# Shaping a minibinder for the fowlpox protein FPV230

The starting design is a 94-residue minibinder with no reliably predicted position on its target, the putative ankyrin repeat protein FPV230 of Fowlpox virus.

Target: MENELKLYYAVSSQNENLVIQLLNKGYNPNAINRFKYMIPLHKAVECRNVDITKHLLSNGADANVRDFLGLGVFHILSMFSSLPELKDILHNTEGTFVLCKYNYAPLEEDYEVKTLEIARMLFISKANINMTSKLGSTPLHIASKYNNKTMVKFFLERGADINILDSNNNTPLIYAVCSVIRLYLKCY

Starting design: MKLRITAPIDPNDPDDIIEFEIDVSEFTNEEVKKAIEEQEKAQDEALERGGISVVKDLYYALIDKLEKYLTDEELEKFSDKLVDKMLENLSDYL

Computed backbone of the complex, before any changes:
Amino acid sequence: MENELKLYYAVSSQNENLVIQLLNKGYNPNAINRFKYMIPLHKAVECRNVDITKHLLSNGADANVRDFLGLGVFHILSMFSSLPELKDILHNTEGTFVLCKYNYAPLEEDYEVKTLEIARMLFISKANINMTSKLGSTPLHIASKYNNKTMVKFFLERGADINILDSNNNTPLIYAVCSVIRLYLKCY
Amino acid sequence: MKLRITAPIDPNDPDDIIEFEIDVSEFTNEEVKKAIEEQEKAQDEALERGGISVVKDLYYALIDKLEKYLTDEELEKFSDKLVDKMLENLSDYL
Repeated sequence: MENELKLYYAVSSQNENLVIQLLNKGYNPNAINRFKYMIPLHKAVECRNVDITKHLLSNGADANVRDFLGLGVFHILSMFSSLPELKDILHNTEGTFVLCKYNYAPLEEDYEVKTLEIARMLFISKANINMTSKLGSTPLHIASKYNNKTMVKFFLERGADINILDSNNNTPLIYAVCSVIRLYLKCY
Repeated sequence: MKLRITAPIDPNDPDDIIEFEIDVSEFTNEEVKKAIEEQEKAQDEALERGGISVVKDLYYALIDKLEKYLTDEELEKFSDKLVDKMLENLSDYL
């Protein structure tokens, strides 16, 4: 089988036609170099590319593959915020200013729509909503840390386990509370 | 010899960075030393955006650059050290 880095780079460059071409040639979307963990599905999800994500899943991409940090697709979806209130807070002239300390997502009009569409495709493909990273974090822990209300709602509606403890012995809820407290402290 | 990893998390807050060092003395090839120094310079020049994706890109770049100089055993040890340090420094973000 040919080097699967070609498929990863086609995804990274957002070249949908090349991705289709490589998949049709039999490139394995699940072949991972032992040390590199350059995972085509993760890159497509990170980029919020709906069509490439669909092509990979349709050609047998494992929705439960993990990178070298133990992260899966739902962890990756949880790290960016597209919340309208964050946009409003950034434009507030009363001295309230909120920065997303973990990720700065572009304020693109269709970012949230793409995120939810990908989340639905991944859920249908049996991606594990309760997958734990090497730090014991579930996607719900990550979404709570990033104040990603869209993904928190998505996970809760689909029965995510709210009681899983990460390596700090914390549930996802404690991080949602800490995010609110940090916001108030920054405003002081 | 130590490899310094710097990853800005919030590009609008210069104090919100992850910075740590990995002891790479056991890989004391001059070509490896030069490759590490080149990667450190490239990291300083290429970082336009923070976040966890930058940390993953740094991992990929380092493994790719060193794999032609290290045996598989040495590369596995380096990877394990790097991942352990990344996990230590990412606990607030993951």

All structures and outcomes here are computed, with binding judged from predicted interfaces rather than measured. Each mutant is built on and compared with the current lead, the best design so far, and only improvements are carried forward. Residues belong to the binder unless marked as the target's.

## Helix 2 and the C-terminal tail

The first mutant combines p.Lys56Tyr in helix 2 with p.Tyr93Phe in the tail, where no earlier contacts can be assigned. In this binder, the pair boosts predicted binding and is kept. Tyr56 hydrogen-bonds to target Asp67 and rests against target Phe68, while the Phe93 backbone hydrogen-bonds to target Tyr146. Tyrosine plausibly suits a site with neighbouring acidic and aromatic groups.

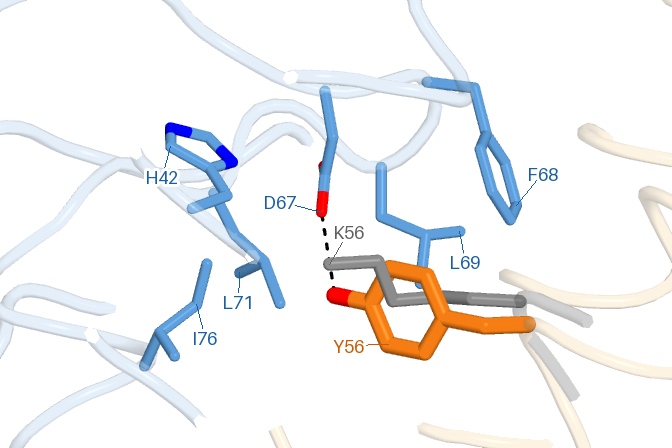
The p.Lys56Tyr site near target Asp67, Phe68 and Leu69, with the old side chain gray, the new one orange and target residues blue. Dashes in these pictures mark polar contacts in a single prediction; the text follows the consensus of the predictions, so the two can differ.

Next come p.Ile52Asn, p.Tyr56Pro and p.Leu87Arg. Ile52 grazes target Met79, Tyr56 engages target Asp67, and Leu87 lies against target Leu69, Lys134 and Leu135. With these applied, predicted binding is greatly reduced, and no dependable pose remains. Proline may disrupt helix 2, and arginine brings charge to a largely nonpolar patch.

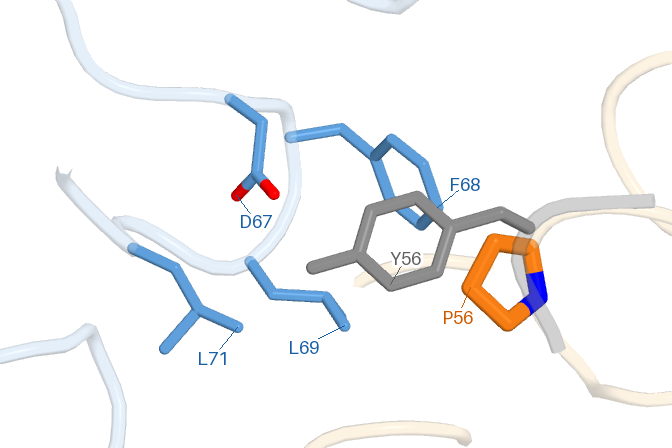
The p.Tyr56Pro variant overlaid on the earlier pose, near target Asp67 and Phe68.

Another mutant carries p.Tyr60Phe, p.Glu73Tyr and p.Leu87Phe. Tyr60 contacts target Tyr37 and Met38, Glu73 has no consistent partner, and Leu87 meets target Leu69 and Leu135. The computed result is much weaker binding, without a settled pose. Crowding at position 87 or loss of the Tyr60 hydroxyl could be responsible.

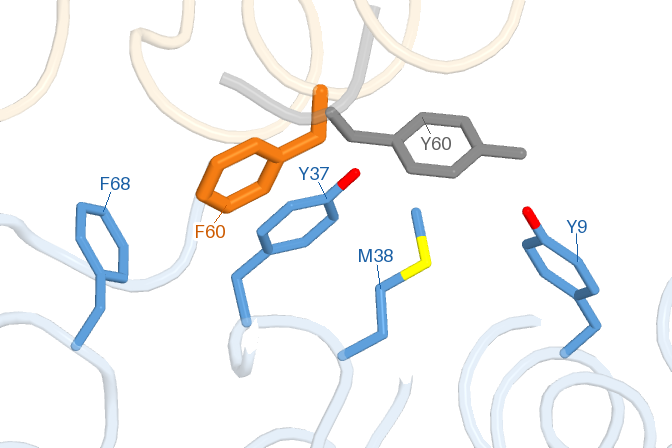
The p.Tyr60Phe site beside target Tyr37 and Met38.

The pair p.Tyr59Leu and p.Glu76Asp alters two neighbours of target Phe35. Tyr59 also touches target Tyr37 and Phe68, and Glu76 forms a salt bridge with target Arg34. These substitutions disfavor modelled binding and leave the placement uncertain. The shorter side chains may fail to reach their partners.

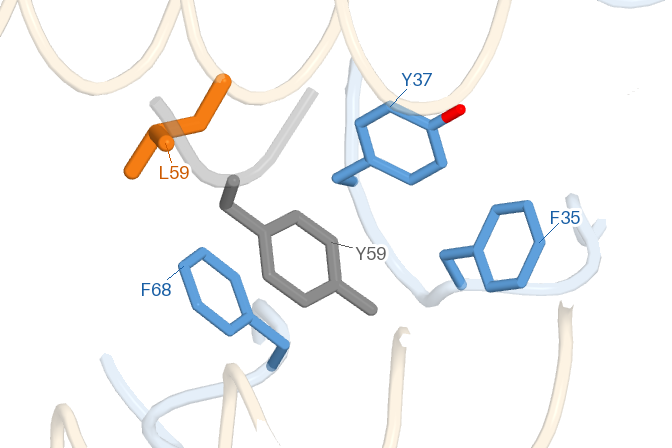
The p.Tyr59Leu site among target Phe35, Tyr37 and Phe68.

Of p.Pro11Val, p.Glu73Tyr and p.Leu94Lys, only the third replaces a contact residue: Leu94 nestles among target Leu69, Leu71, Met79 and Leu135. By the model's reckoning, this mutant binds far more weakly than the current lead. It has no reliable pose, possibly because lysine's charge is costly to bury there.

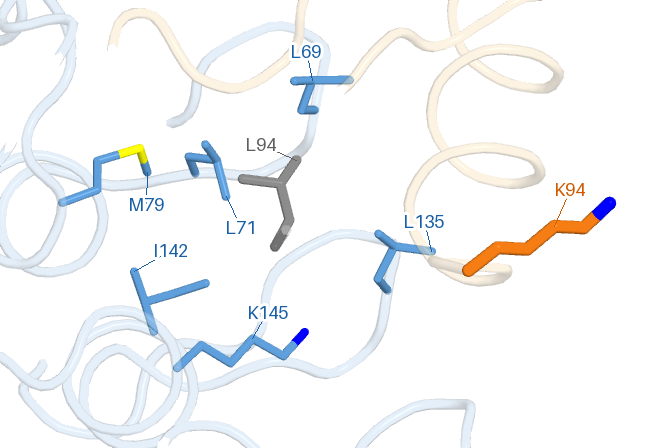
The p.Leu94Lys variant overlaid on the earlier pose, near target Leu69, Leu71, Met79 and Leu135.

## The N-terminal loop, helix 3 and the tail

The next mutant joins p.Ile9Met, p.Ser79Val and the reversion p.Phe93Tyr. Ile9 lacks a steady partner, Ser79 brushes target Phe35, and the Phe93 backbone bonds to target Tyr146. Together they boost predicted binding and enter the current lead. The pose shifts, Val79 settles against target Phe35, Tyr93 keeps the backbone bond, and Met9 stays free. Valine's nonpolar surface may help, though its effect is not isolated.

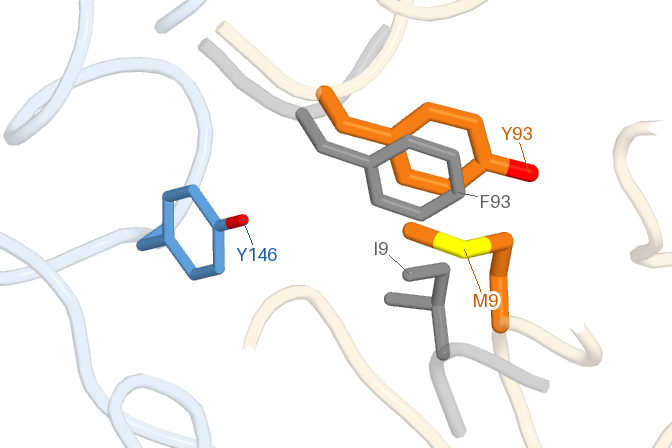
The p.Phe93Tyr and p.Ile9Met sites, with target Tyr146.

Then come p.Asn12Tyr, p.Glu48Asp and p.Ser91Lys. Among the old residues, only Ser91 holds the target, through a backbone hydrogen bond to target Lys145. With these applied, modelled binding is enhanced, and all are retained. Tyr12 and Pro11 meet target Tyr104, Asp16 pairs with target Lys101, and Lys91 adds contact with target Leu135. Recruiting the N-terminal loop may account for the gain.

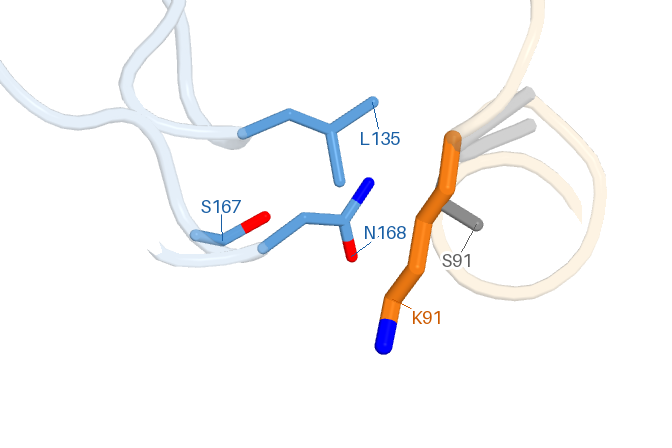
The p.Ser91Lys site near target Leu135, Ser167 and Asn168.

Another mutant combines p.Glu67Asp, p.Val79Ala, p.Lys91Met and p.Leu94Glu. The old residues respectively pair with target Lys36, graze target Phe35, touch target Leu135, and lie against target Leu71 and Ile142. Computation gives much weaker binding. The binder shifts, Asp67 loses the salt bridge, and Glu94 makes only glancing contacts, suggesting that a carboxylate cannot replace leucine's hydrophobic packing.

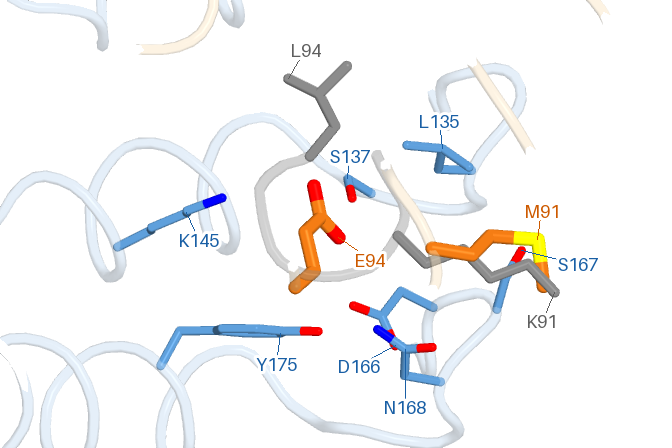
The p.Leu94Glu and p.Lys91Met sites near target Leu135, Lys145 and Asn168, with the old binder overlaid on the new pose.

The set p.Asp10Lys, p.Leu87Ile and p.Leu94Phe replaces an aspartate touching target Lys101 and Tyr104, plus both leucines on the target's nonpolar patch. These substitutions strongly disfavor predicted binding. In a shifted pose, Lys10 disengages, Ile87 loses target Leu69, and Phe94 trades target Leu71 and Ile142 for other nonpolar partners. Side-chain shape probably matters, and target Lys101 may repel Lys10.

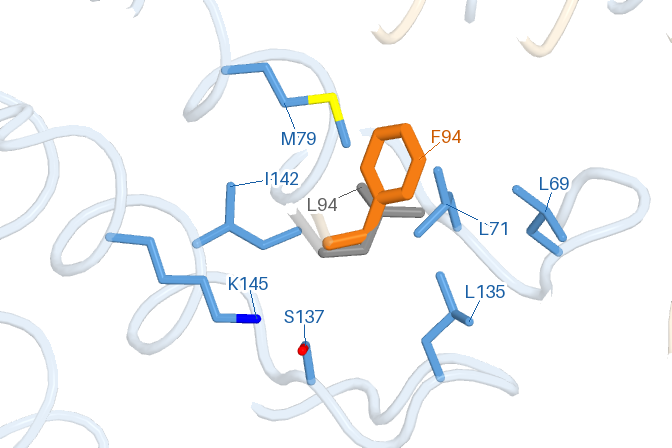
The p.Leu94Phe site among target Leu69, Leu71, Met79 and Leu135.

The reversions p.Tyr12Asn, p.Tyr56Lys and p.Lys91Ser replace residues touching target Tyr104, Asp67 and Leu135, respectively. By the model's reckoning, this mutant binds about as well as the current lead, which stays. Packing thins at positions 12 and 91, but Lys56 forms a salt bridge with target Asp67 and still touches target Phe68. Lysine thus seems a workable alternative here.

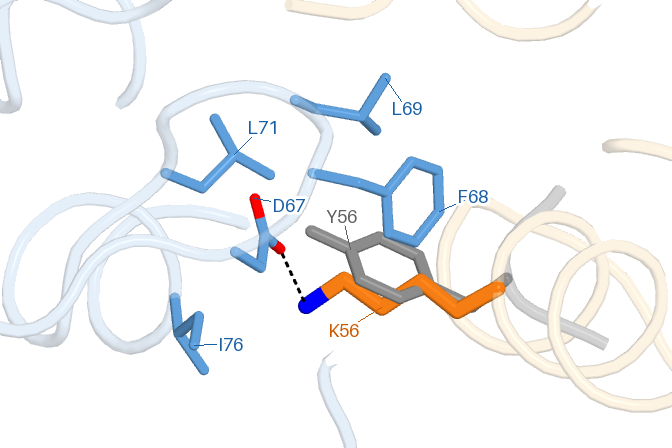
The p.Tyr56Lys site beside target Asp67 and Phe68.

## Strand 2 and nearby loops

The pair p.Ile22Val and p.Gly50Ala alters residues without lasting target contacts. In this binder, it leaves predicted binding essentially unchanged and is not kept. Neither new residue engages the target, which probably explains the result.

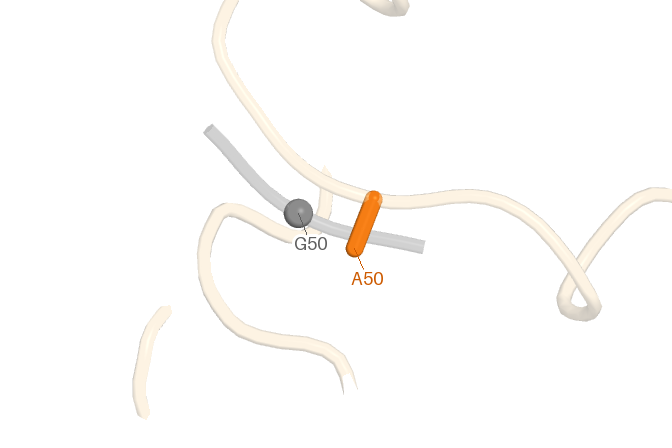
The p.Gly50Ala site, with no target residue near enough to draw.

The substitution p.Gly50Ala returns with p.Asp10Asn, p.Ile17Lys and p.Glu19Asp. Only Asp10 has prior partners, target Lys101 and Tyr104. With these applied, computed binding is enhanced, making this the current lead. Asn10 hydrogen-bonds to and rests on target Tyr104, Ala50 skims target Asn103, and the strand residues remain free. Elsewhere, Tyr12 gains target Lys87, while helix 2 exchanges contacts with target Lys36 for packing against target Tyr37. The benefit may lie in these distributed adjustments.

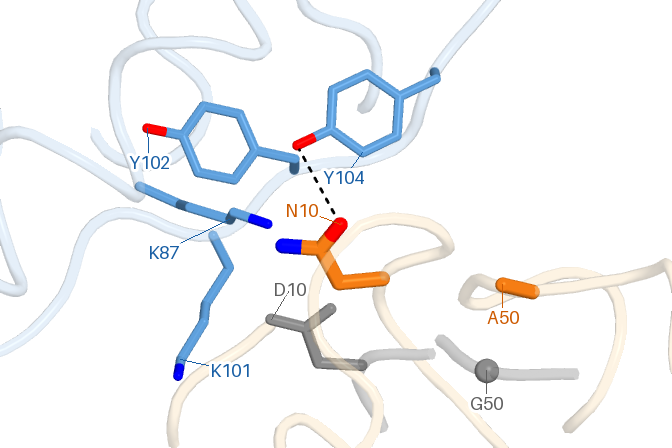
The p.Asp10Asn and p.Gly50Ala sites, with target Lys87, Lys101 and Tyr104.

## The helical face and its edges

Next are p.Ile52Glu, p.Val79Pro and p.Asp92Ser. Ile52 contacts target Met79, Val79 contacts target Phe35, and Asp92 grazes target Leu99, Lys101 and Lys145. The computed outcome is far weaker binding, with no defined placement. A charge against methionine and a proline within helix 3 are both plausible causes.

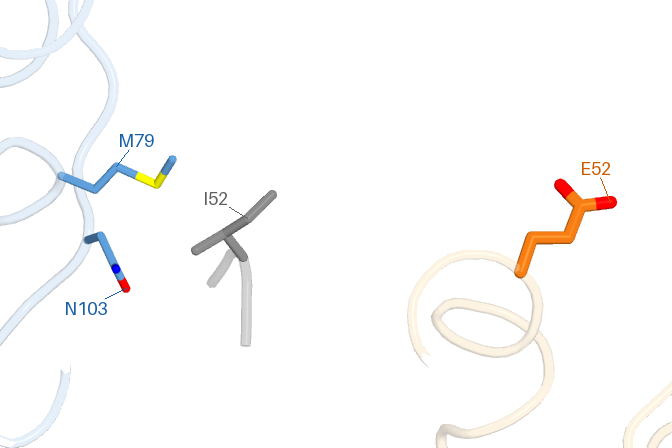
The p.Ile52Glu variant overlaid on the earlier pose, near target Met79 and Asn103.

Another mutant carries p.Tyr12Trp, p.Tyr56Asp and p.Lys91Arg. Tyr12 touches target Lys87 and Tyr104, Tyr56 bonds to target Asp67, and the Lys91 backbone bonds to target Lys145. The combination disfavors modelled binding. As the pose shifts, Arg91 reaches target Ser167 and Asn168, but Trp12 disengages and Asp56 only skims target Phe68. Repulsion from target Asp67 probably contributes.

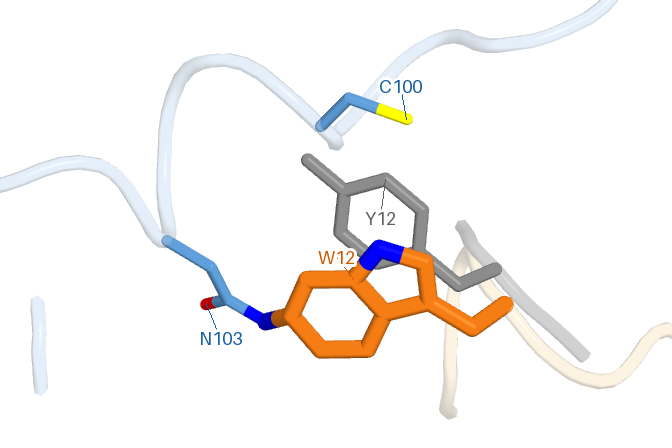
The p.Tyr12Trp site near target Cys100 and Asn103, with the old binder overlaid on the new pose.

The set p.Pro11Ser, p.Asp13Asn, p.Tyr56Leu and p.Leu75Met replaces two unengaged loop residues, the tyrosine at target Asp67, and a leucine on target Phe35. The model rates it a weaker binder than the current lead. The pose moves, with Met75 still on target Phe35 and Leu56 touching only target Phe68. Leucine's inability to hydrogen-bond to target Asp67 is a likely cost.

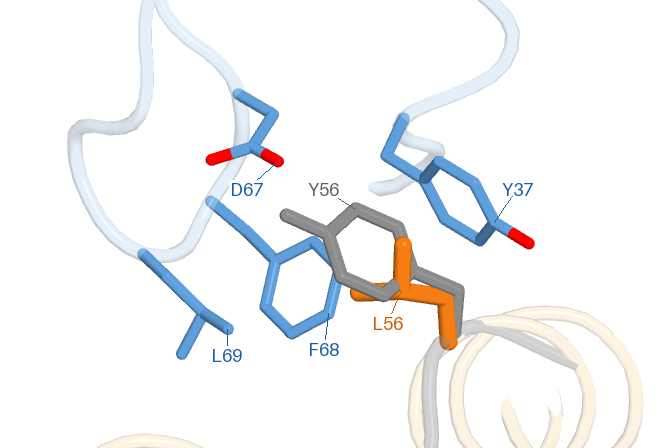
The p.Tyr56Leu site near target Asp67 and Phe68, with the old binder overlaid on the new pose.

A further mutant combines p.Tyr12Asp, p.Leu75Met and p.Tyr93Leu. Beforehand, Tyr12 meets target Lys87 and Tyr104, Leu75 meets target Phe35, and Tyr93 meets target Lys101 and Tyr146. In this binder, the set sharply reduces predicted binding. Met75 keeps its partner in a shifted pose, but Asp12 detaches and positions 91 and 93 lose their backbone bonds. An aromatic ring at 93 may help position the tail.

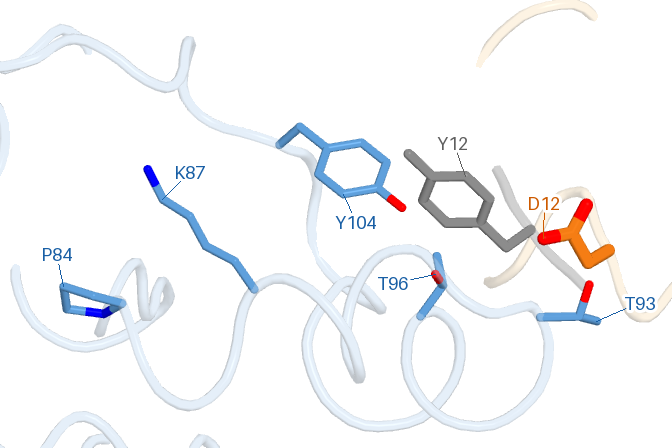
The p.Tyr12Asp site near target Lys87 and Tyr104.

Then come p.Asp13Glu, p.Ala50Tyr, p.Asp72Glu and p.Leu87Tyr. Asp13 is free, Ala50 skims target Asn103, Asp72 pairs with target Arg34, and Leu87 touches target Leu69, Lys134 and Leu135. With these applied, expected binding is greatly reduced. Glu72 loses the salt bridge, and Tyr59 and Tyr60 leave target Tyr37, either of which may matter. Tyr87 keeps leucine's partners, so its contacts do not explain the decline.

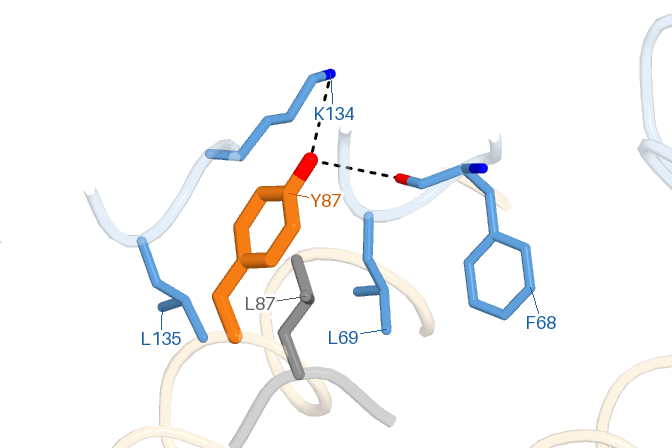
The p.Leu87Tyr site beside target Leu69, Lys134 and Leu135.

## What the target asks of a binder

The best design overall is the mutant that adds p.Asp10Asn, p.Ile17Lys, p.Glu19Asp and p.Gly50Ala to the inherited p.Ile9Met, p.Asn12Tyr, p.Glu48Asp, p.Lys56Tyr, p.Ser79Val and p.Ser91Lys. Its interface is confidently modelled, and its predicted binding is far better than the starting design's.

Final design: MKLRITAPMNPYDPDDKIDFEIDVSEFTNEEVKKAIEEQEKAQDEALDRAGISVVYDLYYALIDKLEKYLTDEELEKFVDKLVDKMLENLKDYL

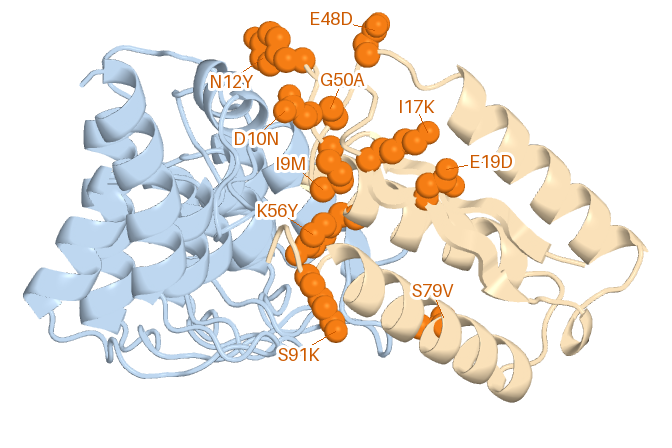
The final complex, with the target pale blue, the binder pale orange and side chains differing from the start as orange spheres.

Because substitutions always come in groups, preferences at single positions remain inferences. On helix 2, the predictions favor tyrosines at 59 and 60 against the target's Phe35, Tyr37 and Met38, and a long hydrogen-bond donor at 56, tyrosine or possibly lysine, facing target Asp67. They favor nonpolar residues at 52 for target Met79 and at 63, 75 and 79 for target Phe35, with Asp72 and Glu76 pairing with target Arg34.

Leucines at 87, 90 and 94 suit the hydrophobic patch around target Leu69 and Leu135. The tail, aromatic at 93, offers backbone hydrogen bonds to target Ser137, Lys145 and Tyr146. At the edge, Asn10 and Tyr12 meet target Tyr104, and Asp16 pairs with target Lys101.

The predictions disfavor designs with prolines in the contacting helices, acids at 52 or 56, charge at 94, altered reach at 72 or 76, or even hydrophobic replacements for Leu87 and Leu94.